# Reading a minibinder's interface with RadC

A phenylalanine sits in a helix of the bacterial DNA repair protein RadC, between a leucine and an aspartate. Its ring offers an oily surface in a neighbourhood rich in lysines. This site is the target of an 87-residue minibinder.

Target sequence, possibly a single domain: MKAIKQWQAEERPREKMATKGADALSNAELLAIILHTGDSGLTAVDLGRELIDLAGGSLKDLADMTPDKMTTLKGIGPAKAVTIAAAVELGKRIALDRCEELPRIYSSKAVADMMRPQMEGLLHEECWVLYLNRANRLIGKERISSGGVTSTVMDIKIIAKKAVEKLAGSIILLHNHPSGTVAPSAEDRRQTTALRKAVSLFDIDLMDHIIFGNSRYFSFCDEGI

Starting binder: DDDDDDFFIEYDAEDLEIVIEIMEDLLEDAEETADTEEARALIRFLRFLMRRVRRALENGGGRVHLSQEERQESAALFRLFDRSRNQ

Predicted structure:
Amino acid sequence: MKAIKQWQAEERPREKMATKGADALSNAELLAIILHTGDSGLTAVDLGRELIDLAGGSLKDLADMTPDKMTTLKGIGPAKAVTIAAAVELGKRIALDRCEELPRIYSSKAVADMMRPQMEGLLHEECWVLYLNRANRLIGKERISSGGVTSTVMDIKIIAKKAVEKLAGSIILLHNHPSGTVAPSAEDRRQTTALRKAVSLFDIDLMDHIIFGNSRYFSFCDEGI
Amino acid sequence: DDDDDDFFIEYDAEDLEIVIEIMEDLLEDAEETADTEEARALIRFLRFLMRRVRRALENGGGRVHLSQEERQESAALFRLFDRSRNQ
Repeated sequence: MKAIKQWQAEERPREKMATKGADALSNAELLAIILHTGDSGLTAVDLGRELIDLAGGSLKDLADMTPDKMTTLKGIGPAKAVTIAAAVELGKRIALDRCEELPRIYSSKAVADMMRPQMEGLLHEECWVLYLNRANRLIGKERISSGGVTSTVMDIKIIAKKAVEKLAGSIILLHNHPSGTVAPSAEDRRQTTALRKAVSLFDIDLMDHIIFGNSRYFSFCDEGI
Repeated sequence: DDDDDDFFIEYDAEDLEIVIEIMEDLLEDAEETADTEEARALIRFLRFLMRRVRRALENGGGRVHLSQEERQESAALFRLFDRSRNQ
């Protein structure tokens, strides 16, 4: 049974954004803030919803819409259409900036080369996680443990929570064997399976597990595991 | 048999022990937070899932299927809760 959508429709978008953050708002609510309308028979949220529908139902479609087409909606004149177009253009530039700054992960070798300075030469085990978005771009990296394996459940819980907080679509698990061997142990295999299922609770994929040792690496993904 | 079998995740008994610990930690966090709409929504969802998981473990078969929609709802609810407590 679906939640009743009406309990959210009467919340003021600006107030909701200030108290709960931008990601708590629907696309229509974000547009309502930008449109800043209060003089028609439609709420600003209703007008935002109709604009998305006119475009074709997605933000991608809205981004391709001309200002002239926007003005065919009652309540959106030239000034509002330009405001929407400016917001869309700024969003495109922000996305381009981020894509140019965020390394895209194409292979296990790319990951291994990037992380080798951190993972080689260690006299103890370290465990790191890379967080990727749905476009396979690196949005974060963190060291999860140092000095050996603690409780498997403890590490997995931390990784899962952080991945959700960062809006990750996938993660990559990394660790080193100070011995220099790169073959996964039985425990490495078990932890990999357990982590994969744990993060899947939040619809997040474990894309790979990479083990470093003596200037070499092992990739679970490359080996079909 | 449905068209979306690839979008389900099956958790067996071994998996469910880990998932229970994650859900118990989240439930404890949510219950300790001020009585917010975000915390209450997460608590309701977690309690629903935990009843299903515990029943599955008690029956000895220990299998639970989560659809992609359910897993996406988990992520959305947790994110809203985490943001609300960090302000």

All structures and outcomes here come from computation, and none is measured in a lab.

That phenylalanine is F202. Every residue named with a number above 100 belongs to the target, and the rest belong to the binder. Each mutant makes one change to the current lead, the best design so far, which at first is the starting binder.

## A to I at position 75

Problem: Assume A to I at position 75 is introduced. Is binding to the target predicted to drop?

Solution: No, it is predicted to stay level. In the binder's third helix, A75 rests against the target's F202, whereas the larger isoleucine lies against D203. Nearby, R71 loses its packing on S200 and L201, while I9, V19 and I22 pick up contacts. The gains and losses may cancel, and the change is not kept.

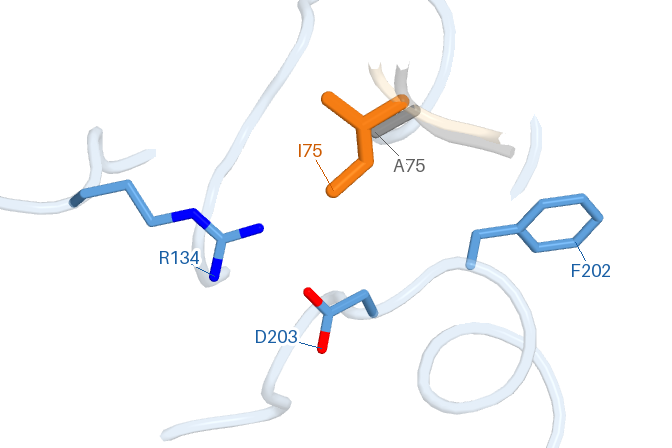
A to I at position 75 near R134, F202 and D203, with the old binder overlaid on the new pose, the old side chain gray, the new one orange and target residues blue. Here and below, any dashes link polar atoms that lie close in one sampled model; some don't hold up in repeat predictions, and the text doesn't count them.

## Y to E at position 11

Problem: Is the mutant with Y to E at position 11 predicted to be affinity-enhancing, affinity-reducing or neutral?

Solution: Strongly affinity-reducing, by prediction. Y11, in the first strand, lies against K197 and hydrogen-bonds to the target backbone at K197 and L201. With glutamate, no reliable bound arrangement emerges. An acid might seem a good partner for a lysine, but it has no ring and its charged side chain cannot donate a hydrogen bond, either of which may matter. Tyrosine stays.

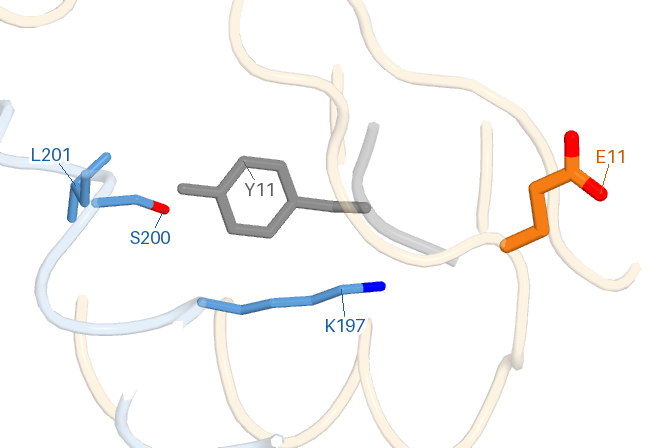
Y to E at position 11, overlaid on the earlier pose beside K197, S200 and L201.

## D to W at position 15

Problem: Is D to W at position 15 expected to undermine what the current lead does well?

Solution: Yes, predicted binding falls sharply. D15, in the first helix, packs against K197 and forms a salt bridge with it, a pairing of opposite charges. The tryptophan mutant cannot be placed on the target with confidence. Losing the charge while adding so much bulk is a plausible cause, and the change is dropped.

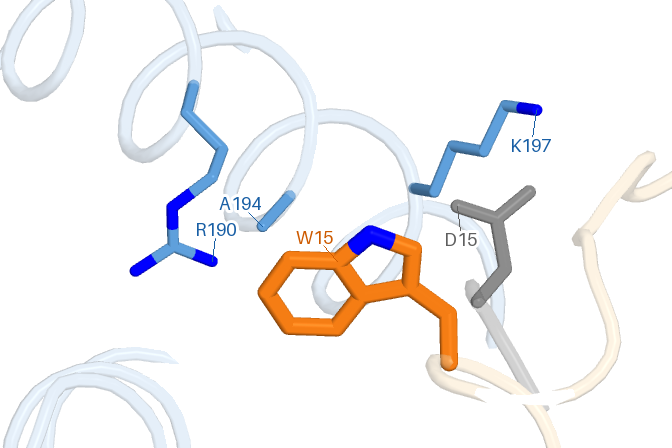
D to W at position 15, overlaid on the earlier pose beside R190, A194 and K197.

## D to E at position 15

Problem: So if I introduce D to E at position 15, does predicted binding go down?

Solution: No, it goes up in the prediction. Glutamate keeps both the salt bridge and the packing with K197, and it also reaches A194. Its extra carbon probably lets it fit this surface better without giving up the charge. Contacts shift elsewhere too, but the same shifts accompany isoleucine at position 75 without benefit. This mutant becomes the current lead.

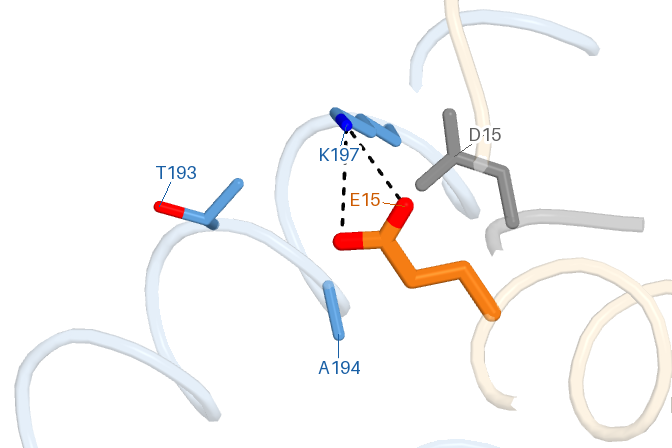
D to E at position 15, with T193, A194 and K197.

## L to H at position 26

Problem: I need a binder at least as good as the current lead. Is L to H at position 26 predicted to clear that bar?

Solution: No, it is predicted to fall far short. L26, in the first helix, packs against F202. Histidine touches K161 and V164 instead, and neighbouring D25 loses contact with K157. A polar ring is probably a poor substitute for leucine against the oily phenylalanine, so leucine remains.

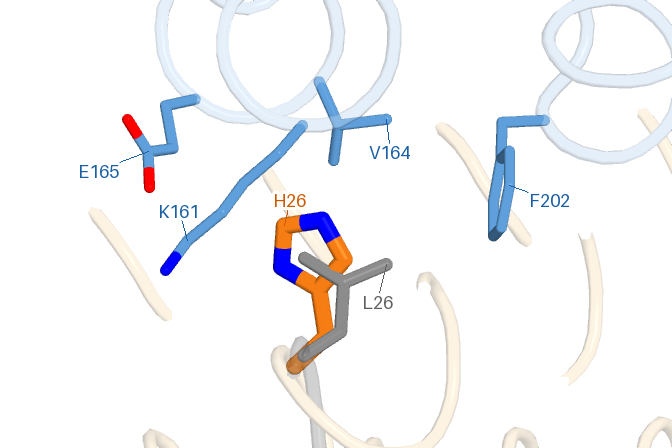
L to H at position 26, with K161, V164, E165 and F202.

## D to E at position 29

Problem: Suppose D to E at position 29 is introduced. Is binding predicted to drop?

Solution: Yes, it is predicted to drop. D29, further along the first helix, forms a salt bridge with K161 while sitting near the like charge of E165. Glutamate keeps both relationships, so the local contacts do not explain the decline. Elsewhere F78 comes away from F202, which may contribute. The current lead stands.

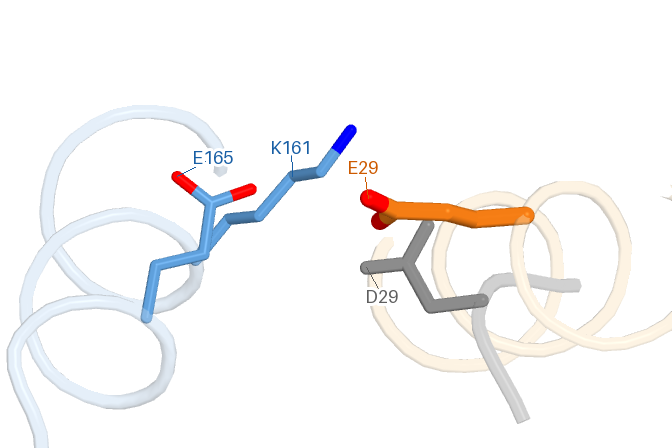
D to E at position 29, with K161 and E165.

## S to F at position 74

Problem: Classify the predicted effect of S to F at position 74 as affinity-enhancing, affinity-reducing or neutral.

Solution: Neutral, as modelled. S74, in the third helix, only grazes L201 and F202, whereas phenylalanine packs against V164 and F202. However, F78 leaves F202 and gains contact with E165 and L167. One ring seems to take over from another, with little net benefit, and the change is not adopted.

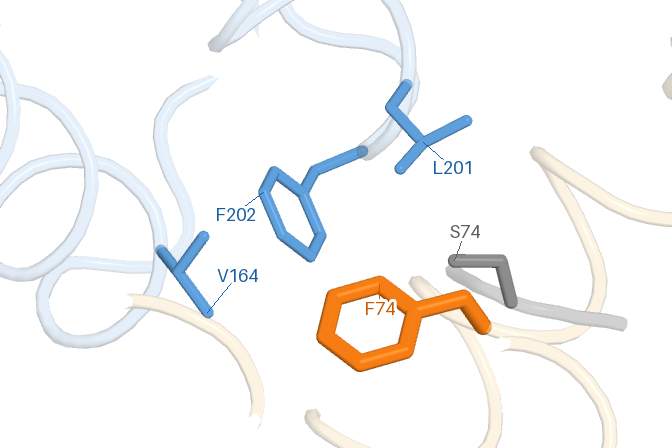
S to F at position 74, with V164, L201 and F202.

## E to Y at position 14

Problem: Does E to Y at position 14 undermine the current lead's predicted binding?

Solution: No, the mutant is predicted to keep pace. E14, in the first helix, forms a salt bridge with R190, and tyrosine packs against that arginine instead. Aromatic rings can lie favorably along arginine side chains, so one interaction may replace the other. The lead keeps its glutamate.

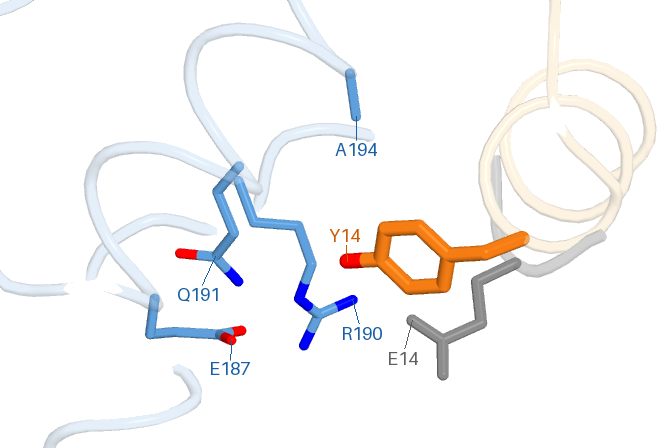
E to Y at position 14, with E187, R190, Q191 and A194.

## D to R at position 29

Problem: If I introduce D to R at position 29, is binding expected to go down?

Solution: Yes, predicted binding drops. Arginine gives up the aspartate's salt bridge to K161 and forms one with E165, turning a repulsion into an attraction. Yet F78 again comes off F202. Both replacements at this position are longer than aspartate, so length may matter here whatever the charge. Aspartate stays.

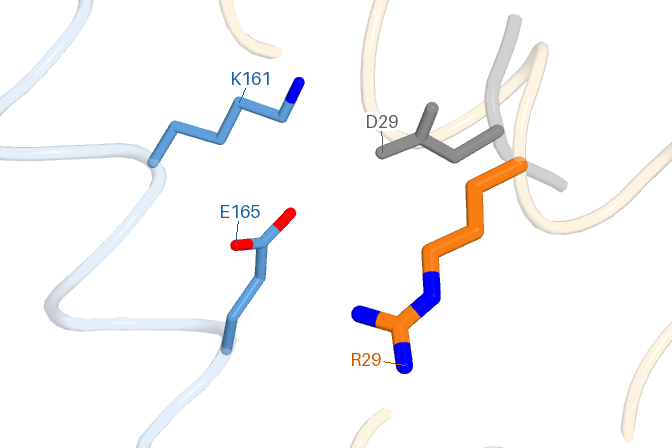
D to R at position 29, with K161 and E165.

## E to P at position 15

Problem: I want to at least match the current lead. Is E to P at position 15 predicted to manage that?

Solution: No, it falls short in the prediction. Proline still touches A194 and K197, but it cannot form the salt bridge. Along the same helix, I18 and E21 gain contacts, while I22 loses K157 and L26 loses F202. Proline may alter the helix, and its result, like tryptophan's, suggests that this position needs an acid. Glutamate is retained.

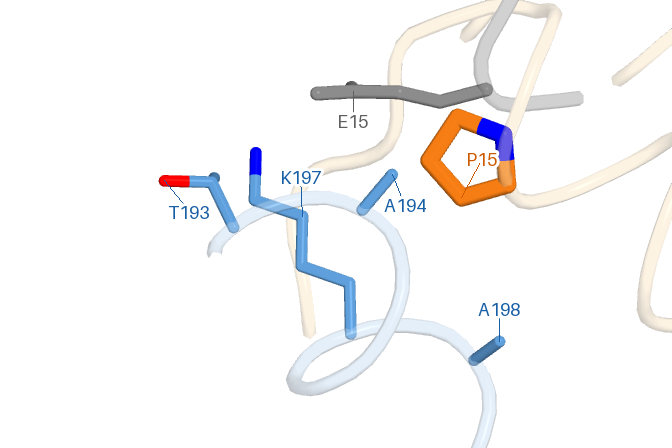
E to P at position 15, with T193, A194, K197 and A198.

## Y to Q at position 11

Problem: Assume Y to Q at position 11 is made. Is binding predicted to weaken?

Solution: Yes, it is predicted to weaken. Glutamine preserves the hydrogen bond to the backbone of K197 but loses the tyrosine's packing on K197 and L201. The binder shifts on the target, and E15 and V19 lose packing too. Taken with the glutamate mutant, this suggests that the ring matters and a hydrogen bond alone is insufficient. The lead is unchanged.

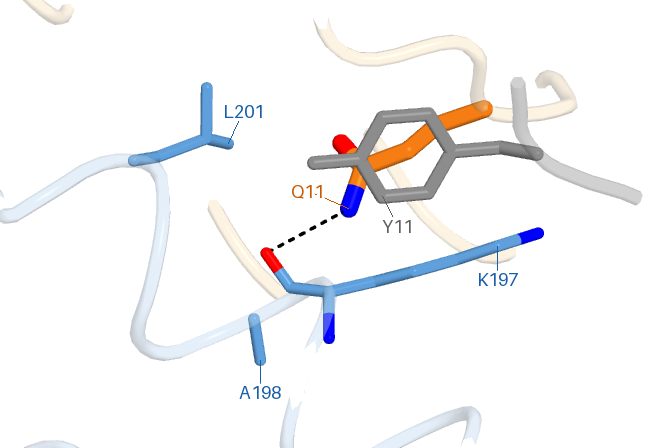
Y to Q at position 11, with K197, A198 and L201.

## I to Q at position 22

Problem: Should I to Q at position 22 be classed as affinity-enhancing, affinity-reducing or neutral in the prediction?

Solution: Affinity-reducing, with a large predicted loss. From the first helix, I22 packs against K157, A160 and F202, spanning two target helices. The glutamine mutant yields no trustworthy complex. Burying an amide without hydrogen-bond partners is costly, which may be the trouble in this largely nonpolar spot. Isoleucine stays.

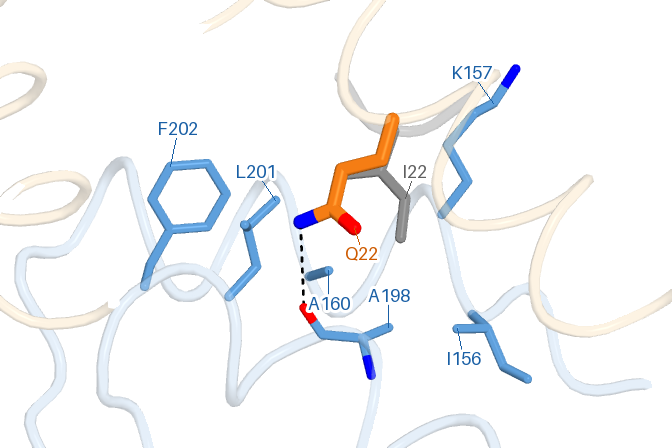
I to Q at position 22, with I156, K157, A160, A198, L201 and F202.

## D to Y at position 82

Problem: Is D to Y at position 82 predicted to undermine the current lead's hold on the target?

Solution: No, it is predicted to build on it by a wide margin. D82, late in the third helix, scarcely reaches E165 and L167. Tyrosine packs against both and against V164, which L26 now touches as well, while R79 leaves L167. The gain likely comes from covering nonpolar surface with a ring, and perhaps from removing an acid near E165. This mutant becomes the current lead, carrying E15 with it.

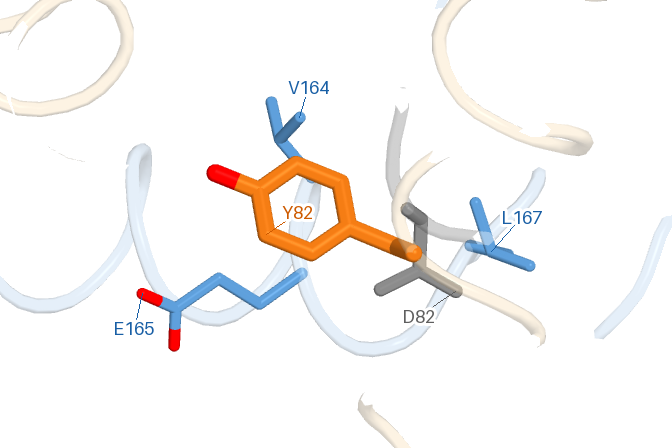
D to Y at position 82, with V164, E165 and L167.

## A to V at position 75

Problem: So if I make A to V at position 75, does computed binding go down?

Solution: No, it holds steady in the prediction. In the current lead, A75 just brushes R134. Valine packs against R134 and D203, and M23 gains contact with L201. As with isoleucine, extra nonpolar bulk beside charged loop residues appears to earn little. Alanine stays.

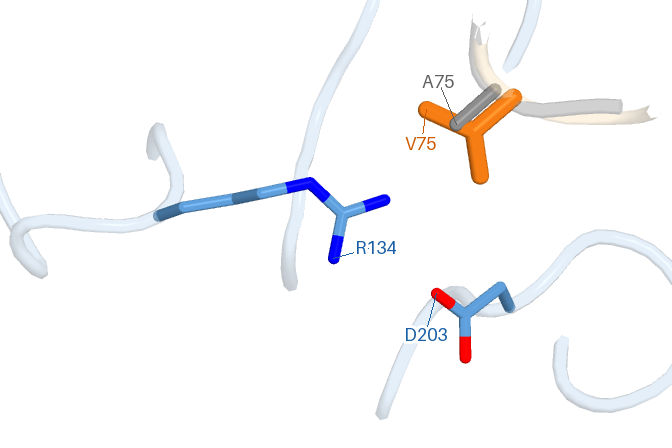
A to V at position 75, with R134 and D203.

## I to V at position 9

Problem: I need something no worse than the current lead. Is I to V at position 9 expected to qualify?

Solution: Yes, it is predicted to match it. I9, in the first strand, packs against K197, S200 and L201, and the shorter valine keeps only K197. L66 also leaves L201, but F7 gains contact there and may compensate. With no clear advantage, the change is set aside.

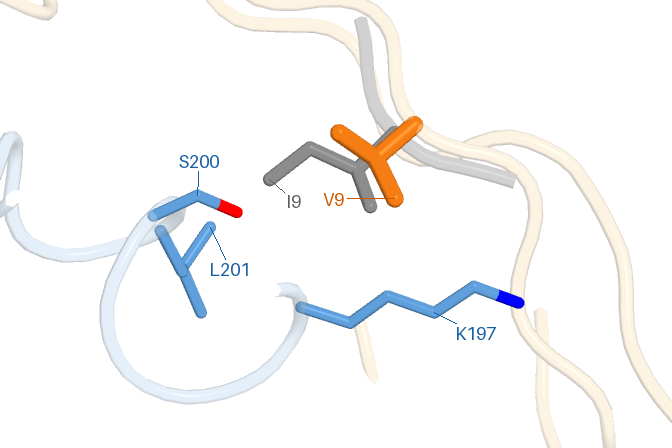
I to V at position 9, with K197, S200 and L201.

## D to S at position 25

Problem: Suppose the binder receives D to S at position 25. Is binding predicted to drop?

Solution: No, it is predicted to stay level. In the current lead, D25 of the first helix touches K161 without forming a salt bridge. Serine keeps that contact and adds a hydrogen bond to the lysine, so the negative charge seems dispensable. The lead remains as it is.

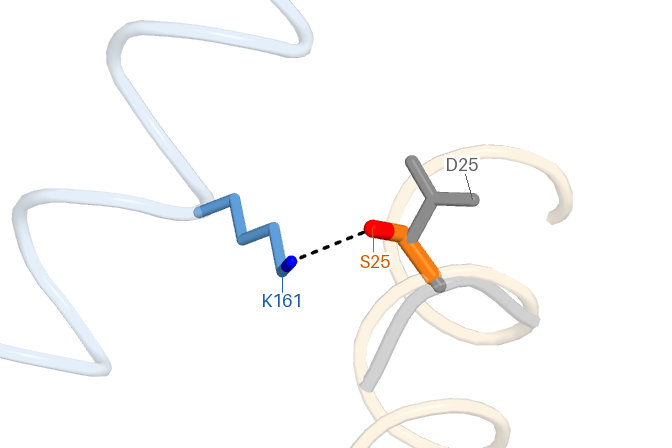
D to S at position 25, with K161.

## L to A at position 80

Problem: Classify L to A at position 80 by predicted affinity: enhancing, reducing or neutral.

Solution: Neutral, according to the prediction. Neither leucine nor alanine at this spot in the third helix makes lasting contact with the target, so trimming it presumably leaves the interface intact. Leucine is kept.

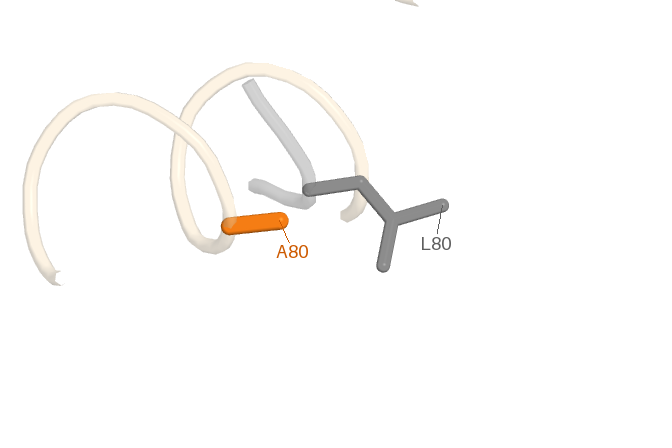
L to A at position 80, with no target residue near enough to draw.

## What this target wants from a binder

The best design carries two changes, D to E at position 15 and D to Y at position 82. Its modelled interface is confident, and it is predicted to bind far better than the starting binder.

Final binder: DDDDDDFFIEYDAEELEIVIEIMEDLLEDAEETADTEEARALIRFLRFLMRRVRRALENGGGRVHLSQEERQESAALFRLFYRSRNQ

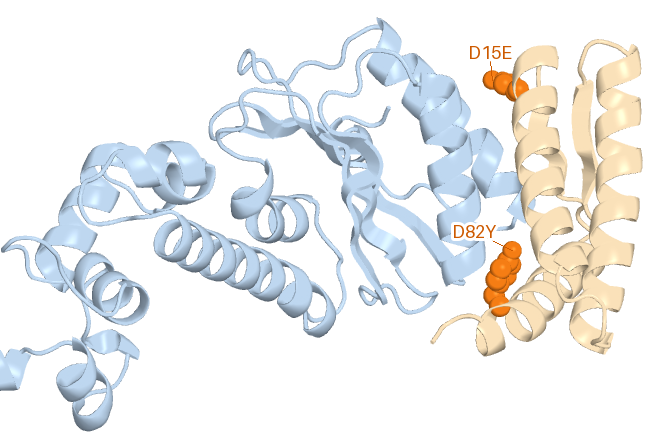
The whole final complex, with the target pale blue, the binder pale orange and the side chains that differ from the start as orange spheres.

The predictions favor a nonpolar centre, with I22 and L26 against the target's F202 and F78 alongside. They also favor a ring at either side of it: Y11 on K197, where it hydrogen-bonds to the backbone, and Y82 over V164, E165 and L167.

For salt bridges, the predictions prefer glutamate at position 15 facing K197 and the shorter aspartate at position 29 facing K161. Positions 9, 14, 25, 74, 75 and 80 tolerate the substitutions tried, without a clear predicted gain.

The changes to avoid, on this computed evidence, are polar residues at 22 or 26, loss of the ring at 11, loss of the acid at 15 and longer charged side chains at 29.